An arginine projecting from a β-strand, with more arginines around it, sets the character of this site on FlhE, a flagellar protein from Halomonas. The surface is mostly sheet, and its charged and polar side chains surround a small hydrophobic patch. The binder is a helical miniprotein of 93 residues. Every structure and every effect on binding described here is computed rather than measured.

Target sequence: MYGRRRCRAWPLLLWLVSGMAQAAGSWVERAPSLHVGLVDREAISAPLESHGQSAAGRVIGDVRWRFQLPPGSTVAARLCHPGGCVPLSGQRGMTRALEGLAADVPLRFRFALKAGQAPLSVEGLQVIVNYR

Starting binder: QNELELSEELYEQFDEFARRFQAAQRAARSEEDLREAFQDIFFDLQMYLYENGIASSSSEVGEYMAAFFAFFQSRRDLTEEGREIFEQLLASQ

Structure prediction before any mutation:
């Protein structure tokens, strides 16, 4: 019968499960420049994908993005994944709208000319995907 | 990892980035111009760190950006406005 034993060890063994905290990480990618020449149809970038295993099993925290337009130009821009798209404002920014998606999903930029715009090239297509 | 290893190649790149920030300070016609130029150069430096395997997380990038900022301030003129913008970029990671 162990009823008279000290149970002091029990309160001392409060969970040292500080296992490998899921380390935050990032991946980055560029896509080739893209000609936006059709008024009635989006131009779609090459896929932006993680390369390697570090994003597997993780989720997106935020995405930072940039592209470059000719001076004085604007464009309708979206960042897309298989489940949908988020609109982008300006030529650079950060979005949390993809938070919680699998961190290794492929992303694509999509661009559309606004009414009355001449064709243009979009350069410097880049993402930084921060995941947890 | 309190001390970062800064190779000779990385120091050369830091100096090149510092020259770009400094040139942006001289060329800017408004605070908004300066902020936009700094945001672009800052993004380029982040991309350089990631693409060359120097950093693999936003925490590591933050450490290298702080080291870059100390390097820049010690070697080249940074205006008060430029310092404030850079500090905002560091904080808004």
């Amino acid at each position: 019968m162990y009823g008279r034993r000290r149970c002091r060890a029990w309160p001392l063994l409060l969970w040292l499960v500080s296992g490998m905290a899921q380390a935050a990480g990032s991946w980055v990618e560029r896509a080739p420049s893209l000609h936006v020449g059709l008024v009635d149809r989006e131009a779609i970038s090459a896929p932006l994908e993680s390369h390697g295993q570090s994003a597997a099993g993780r989720v997106i925290g935020d995405v930072r993005w940039r592209f470059q337009l000719p001076p004085g130009s604007t464009v309708a821009a979206r960042l897309c994944h298989p489940g949908g798209c988020v609109p982008l404002s300006g030529q650079r920014g950060m979005t949390r709208a993809l938070e919680g998606l699998a961190a290794d999903v492929p992303l694509r930029f999509r661009f559309a000319l606004k009414a009355g715009q001449a064709p243009l090239s979009v350069e410097g297509l880049q993402v930084i995907v921060n995941y947890r | 990892q309190n001390e970062l290893e800064l190779s000779e190649e990385l120091y050369e790149q830091f100096d090149e980035f510092a020259r770009r920030f400094q040139a942006a300070q001289r060329a800017a016609r408004s605070e908004e111009d300066l902020r936009e130029a700094f945001q672009d150069i800052f993004f380029d430096l982040q991309m350089y760190l990631y693409e060359n395997g120097i950093a693999s997380s936003s925490s590591e990038v933050g450490e290298y950006m702080a080291a870059f900022f100390a390097f820049f301030q010690s070697r080249r003129d940074l205006t008060e406005e430029g310092r404030e913008i850079f500090e905002q970029l560091l904080a808004s990671q």

That arginine is target R66, which forms salt bridges with D40 and D44 on the binder's second helix. From the same helix, F43, M47 and Y50 lie across the sheet, together covering target V28 and I128. A loop then leads into helix 3, with binder S56 hydrogen-bonded to target S26, backbone to backbone. Each trial mutates the best design so far, called the baseline, and is judged against it.

Trial 1 is M47→Y/V61→Q. M47 rests against target V28, R30, Q126 and I128, while V61, on helix 3, has no lasting contact with FlhE. The variant is predicted to bind far worse and is dropped. It cannot be placed reliably on the target, so there are no contacts to explain the loss, and neither mutation can be blamed alone.

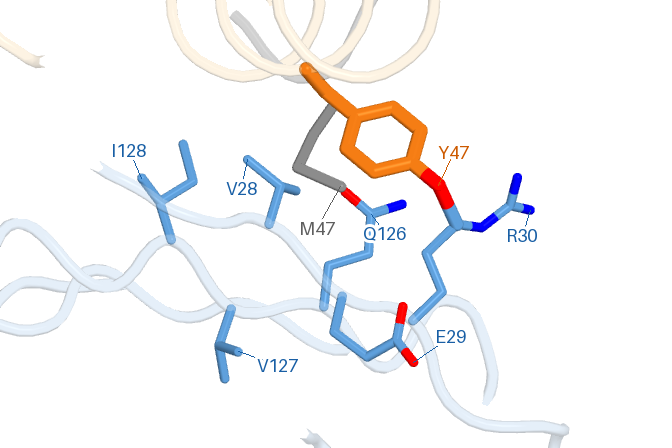
M47→Y near target V28, R30, Q126 and I128, with the old side chain gray, the new one orange and target residues blue. Only one of the repeated predictions is pictured each time, with dashes for its possible hydrogen bonds; some don't hold up in repeat predictions, and the text doesn't count them.

Trial 2 makes S57→N/S58→K, where the loop enters helix 3. S57 only grazes target A24, G25 and S26, and S58 has a backbone hydrogen bond with target S26. Predicted affinity rises, and this becomes the baseline. N57 settles against target G25, while K58 lies on target N130 and forms a salt bridge with target D62. That pairing may outweigh the lysine's closeness to target R64, although the two mutations share the credit.

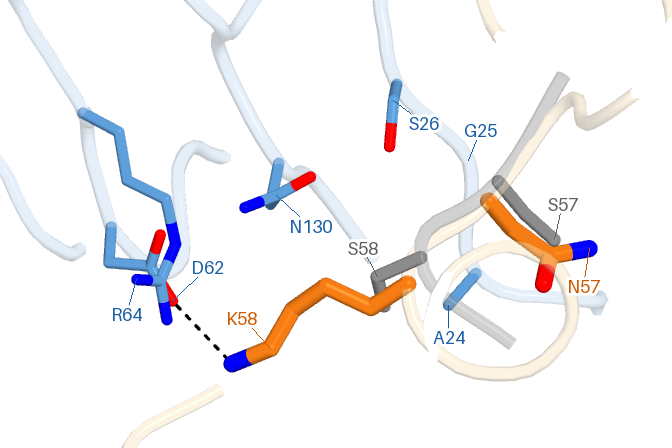
S57→N/S58→K with target A24, G25, S26, D62, R64 and N130.

Trial 3 introduces M47→R/S56→R, replacing the methionine over target V28 and I128 and the serine whose backbone pairs with target S26. The combination is predicted to be severely damaging, and no dependable binding position emerges. Adding positive charge beside target R30, on a surface already rich in arginine, is a plausible cause.

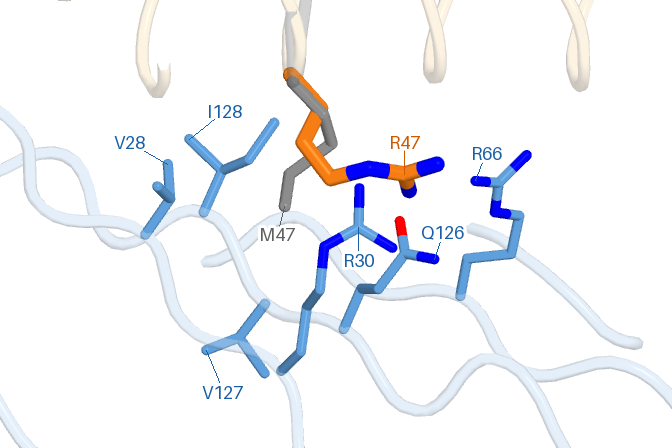
M47→R, laid onto the earlier design's pose, near target V28, R30, R66 and I128.

Trial 4 is M47→Y alone, again replacing the side chain that touches target V28, R30, Q126 and I128. It scores below the baseline, so methionine stays. The tyrosine hydrogen-bonds to target E29 and R30 but does not reach target I128. Binder Q46 also loses target I128, and binder N57 leaves target G25. In this setting, accommodating the ring seems to cost packing elsewhere.

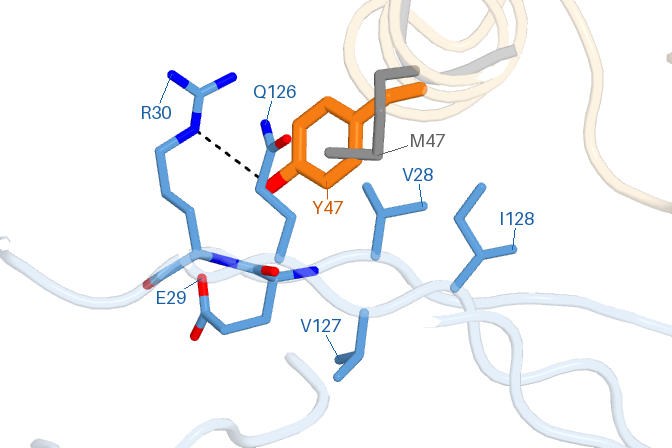
M47→Y among target V28, E29, R30, Q126 and I128.

Trial 5 pairs Y50→V/V61→Q. Y50 hydrogen-bonds to target S26 and leans on target V28 and I128, whereas V61 still has no steady partner. The pair is predicted to be advantageous, and both mutations are carried forward. V50 fits against target S26, W27 and V28, Q61 hydrogen-bonds to target S26 and N130, and the binder's terminal Q93 replaces its neighbour S92 in bonding to target R64. The tyrosine's work appears to be usefully divided, with valine supplying the packing and glutamine the polar contacts.

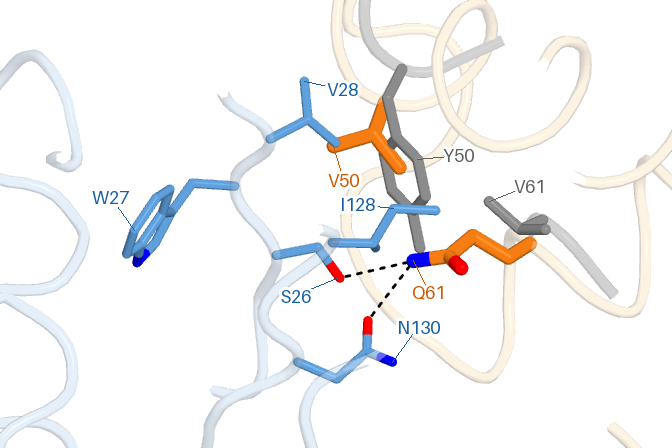
Y50→V/V61→Q with target S26, W27, V28, I128 and N130.

Trial 6, K58→N/Q61→F, changes the lysine paired with target D62 and the glutamine bonded to target S26 and N130. Predicted affinity falls. N58 still touches target N130 but has no salt bridge, and F61 merely brushes target R64. The loss of helix 3's polar links is the likely reason, though their separate contributions are unknown.

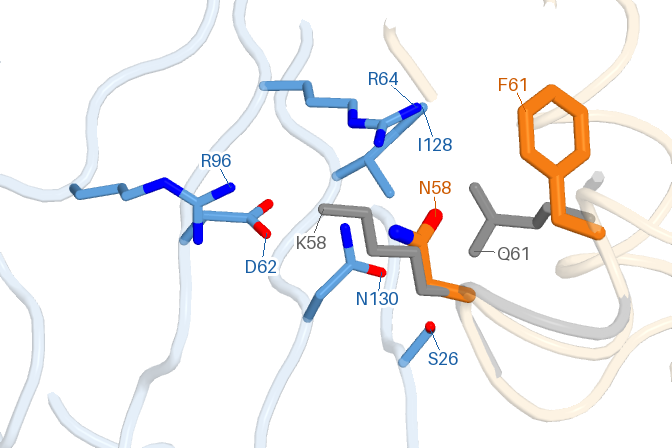
K58→N/Q61→F with target S26, D62, R64, R96 and N130.

Trial 7 reverses a charge on helix 2 with D44→K, at an aspartate that forms a salt bridge with target R66. The mutation is predicted to be tolerated, and with no gain the baseline keeps D44. K44 sits near the like-charged arginine, while binder F43 and M47 pick up contacts with target V127 and E29, respectively. Those gains may offset the lost bridge, which does not appear indispensable.

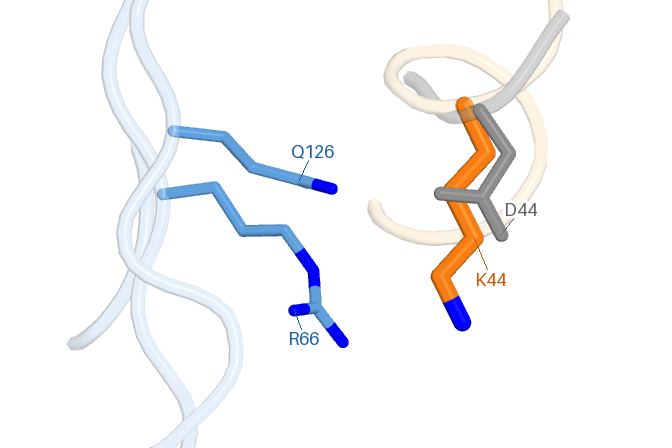
D44→K beside target R66 and Q126.

Trial 8 makes V50→L/E51→T. V50 contacts target S26, W27 and V28, and E51 touches target V28 and pairs with target R30. The variant scores about level with the baseline and is not adopted. L50 exchanges target W27 for I128, and T51 hardly reaches FlhE. Either the salt bridge contributes little or the leucine makes up for it.

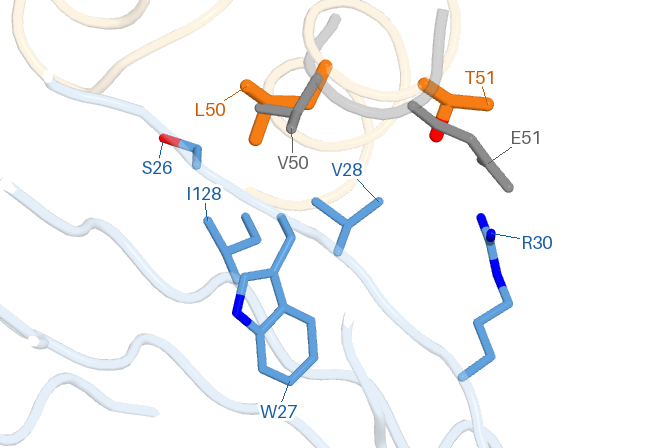
V50→L/E51→T with target S26, W27, V28, R30 and I128.

Trial 9 is E36→L/Q61→D. E36, on helix 2, only skims target R92, while Q61 bonds to target S26 and N130. Predicted affinity falls sharply. L36 remains just as peripheral, but D61 holds no steady contact, and binder Q93 loses its bond to target R64. Position 61 is the likelier cause, since aspartate is shorter than glutamine and lacks its hydrogen-bond donor, but the pair does not isolate it.

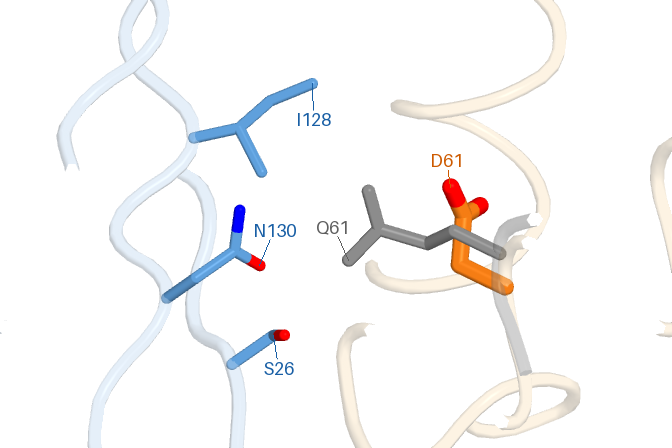
Q61→D near target S26, I128 and N130.

Trial 10 applies M47→Y to the present baseline, where methionine still lies on target V28, R30, Q126 and I128. The variant is predicted to bind better and becomes the baseline. Y47 keeps all those partners, adds target E29 and hydrogen-bonds to target R30, including its backbone. Unlike in trial 4, it gains polar contacts without giving up target I128. The two backgrounds differ only by Y50→V/V61→Q, and Q61 was also present in trial 1, so the smaller residue at 50 may be what lets the ring settle.

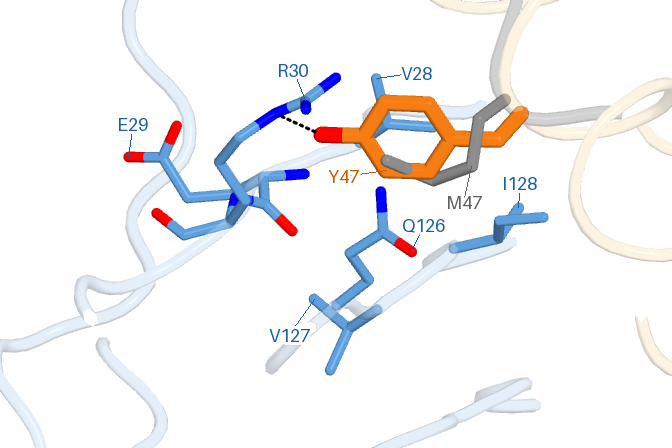
M47→Y with target V28, E29, R30, Q126 and I128.

Trial 11 brings Y47→N/N57→Q. Y47 spans the sheet from target R30 to I128, and N57 rests on target G25. The result scores far below the baseline. Q57 touches target A24 and G25, but N47 is left with target V28 and a hydrogen bond to target Q126. A small polar side chain probably cannot replace the ring's broad coverage.

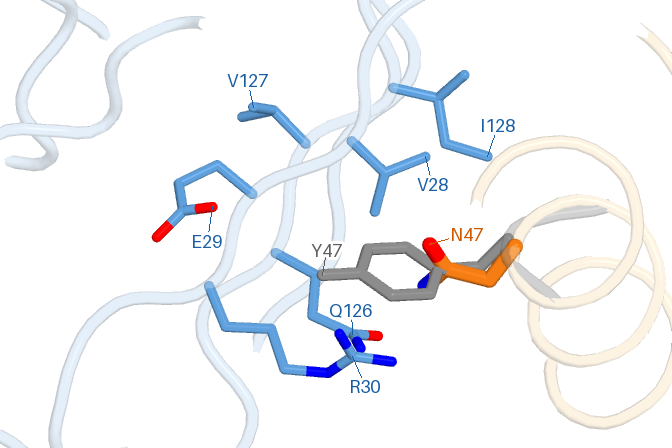
Y47→N among target V28, E29, R30, Q126 and I128.

Trial 12 is F43→M/S56→H. F43 nestles among target R64, W65, R66, Q126 and I128, and S56 pairs with the backbone of target S26. Predicted affinity is essentially unchanged, so the baseline stands. M43 retains the phenylalanine's partners and adds target V127, while H56 preserves the backbone bond. It seems another large hydrophobic residue can fill position 43, and a main-chain bond need not depend on serine.

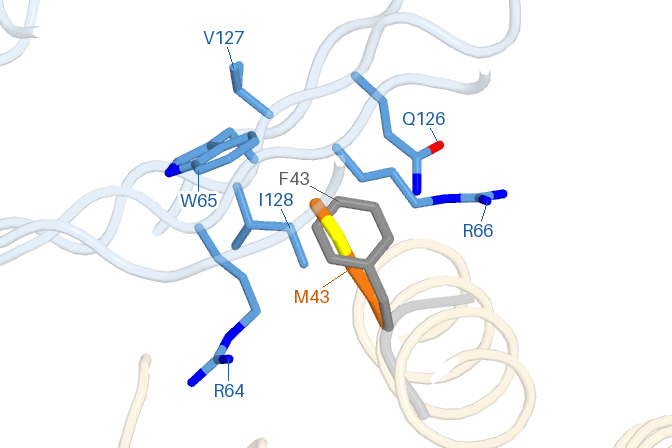
F43→M with target R64, W65, R66, Q126, V127 and I128.

Trial 13 combines Y47→N/Q61→S, altering the tyrosine bonded to target R30 and the glutamine that links target S26 and N130. It is predicted to bind much worse, and the complex has no trustworthy arrangement to inspect. Shortening both side chains presumably weakens the hold of helices 2 and 3 at once.

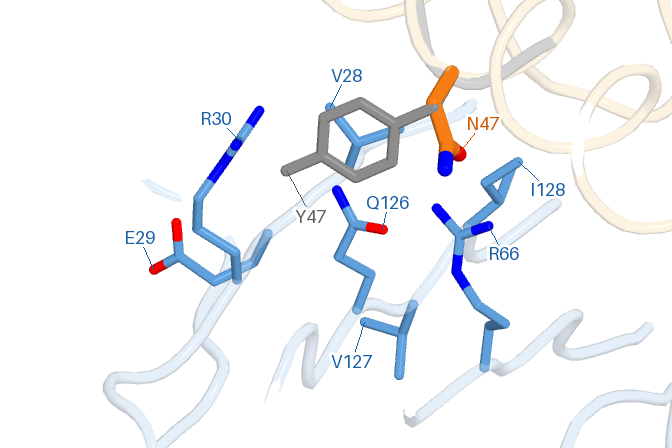
Y47→N, laid onto the earlier design's pose, near target V28, R30, R66 and I128.

Trial 14 makes the single mutation D44→A, at the aspartate paired with target R66. It is predicted to be damaging. A44 has no stable contact with FlhE. The missing salt bridge cannot be the whole explanation, because lysine was tolerated here on an earlier baseline. A longer or more polar side chain may matter, but the contacts do not settle this.

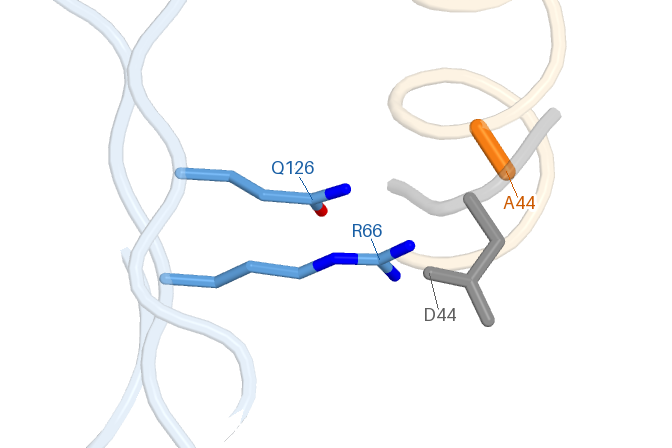
D44→A beside target R66 and Q126.

Trial 15 is V50→L/E51→D, changing the valine on target S26, W27 and V28 and the glutamate paired with target R30. Predicted affinity falls steeply. D51 keeps the salt bridge and L50 still touches target S26 and V28, but binder S56 and N57 lose their hold on target S26 and G25, and binder Q39 leaves target R92. Maintaining the bridge with a shorter acid may pull the binder out of register. The tolerated leucine in trial 8 fits that reading, although the baseline was different.

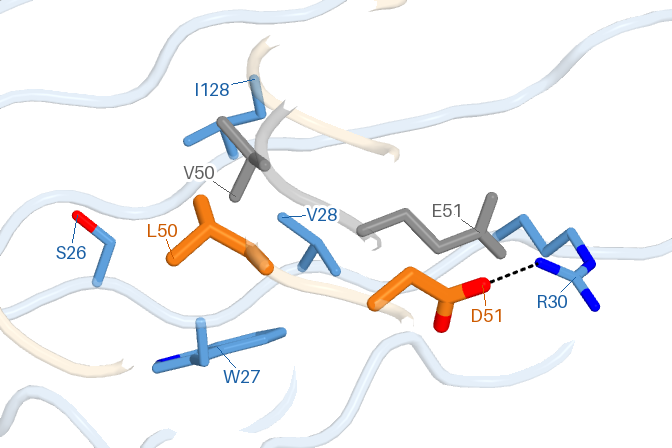
V50→L/E51→D with target S26, W27, V28, R30 and I128.

Trial 16 joins D44→A/S56→H, at the salt bridge to target R66 and the backbone link to target S26. The pair is predicted to be tolerated, leaving the baseline in place. A44 again lacks a steady partner, and H56 keeps the backbone bond. Histidine appears to offset the cost of the alanine, for reasons the contacts do not reveal.

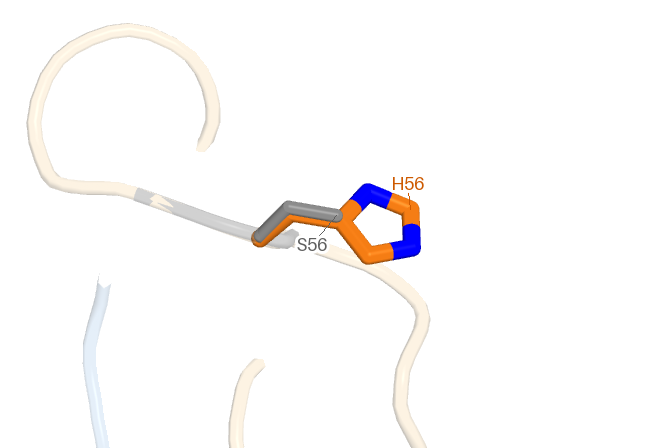
S56→H, with no target residue close enough to be drawn.

Trial 17 makes D44→P/Y47→L, replacing the aspartate that pairs with target R66 and the tyrosine that covers target V28 through R30, Q126 and I128. The variant scores far below the baseline. P44 has no lasting contact, L47 reaches only target V28 and Q126, and binder D40 loses its salt bridge to target R66. Proline probably distorts helix 2, and leucine covers less of the sheet, so either or both could be responsible.

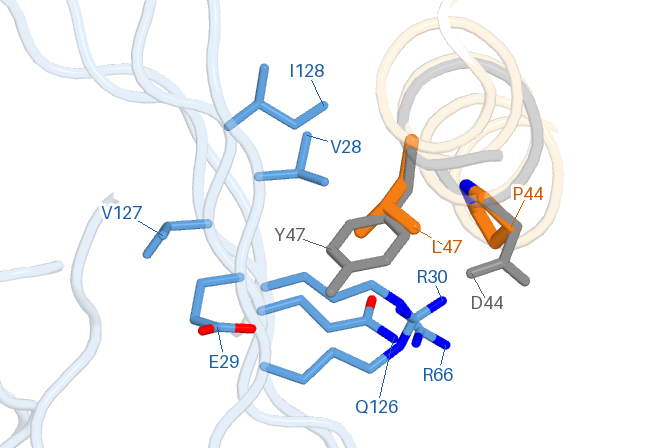
D44→P/Y47→L with target V28, R30, R66, Q126 and I128.

The best design overall comes from trial 10 and carries M47→Y/Y50→V/S57→N/S58→K/V61→Q. It is predicted to bind far better than the starting design, and its interface is modelled with confidence.

Final binder: QNELELSEELYEQFDEFARRFQAAQRAARSEEDLREAFQDIFFDLQYYLVENGIASNKSEQGEYMAAFFAFFQSRRDLTEEGREIFEQLLASQ

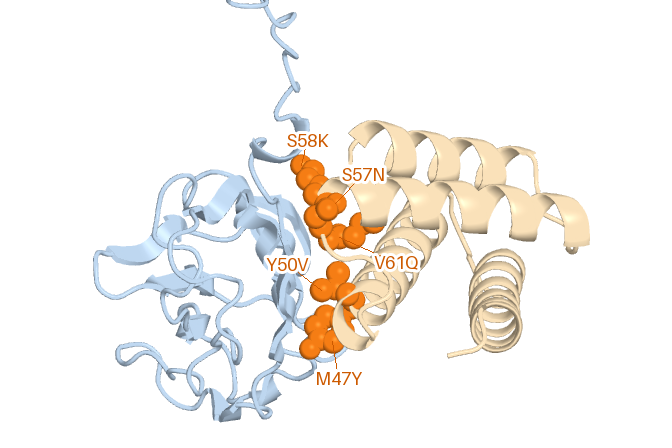
The whole final complex, with the target pale blue, the binder pale orange and side chains that differ from the start as orange spheres.

The predictions favor a binder whose second helix lays large side chains across the FlhE sheet. Position 43 suits a bulky hydrophobic residue, phenylalanine or apparently methionine, against target R64 through R66 and I128. Position 47 does best with a tyrosine that covers target V28 and I128 while bonding to target R30, an advantage seen only with binder V50 and Q61 in place. Around this core, binder D40, D44 and E51 meet target arginines, although the bridges from 44 and 51 can be lost in some combinations without a predicted cost.

Beyond that helix, the favored design keeps the backbone of position 56 paired with target S26, N57 against target G25 and a lysine at 58 beside target D62. At 61 it has a glutamine, long and polar enough to link target S26 and N130. The changes to avoid, mostly judged from paired mutations, are asparagine, leucine or arginine at 47, short or aromatic replacements for Q61, aspartate at 51, and proline or a lone alanine substitution at 44. Because the same tyrosine at 47 lowers predicted affinity in one background and raises it in another, a rejected mutation can deserve another trial once its neighbours change.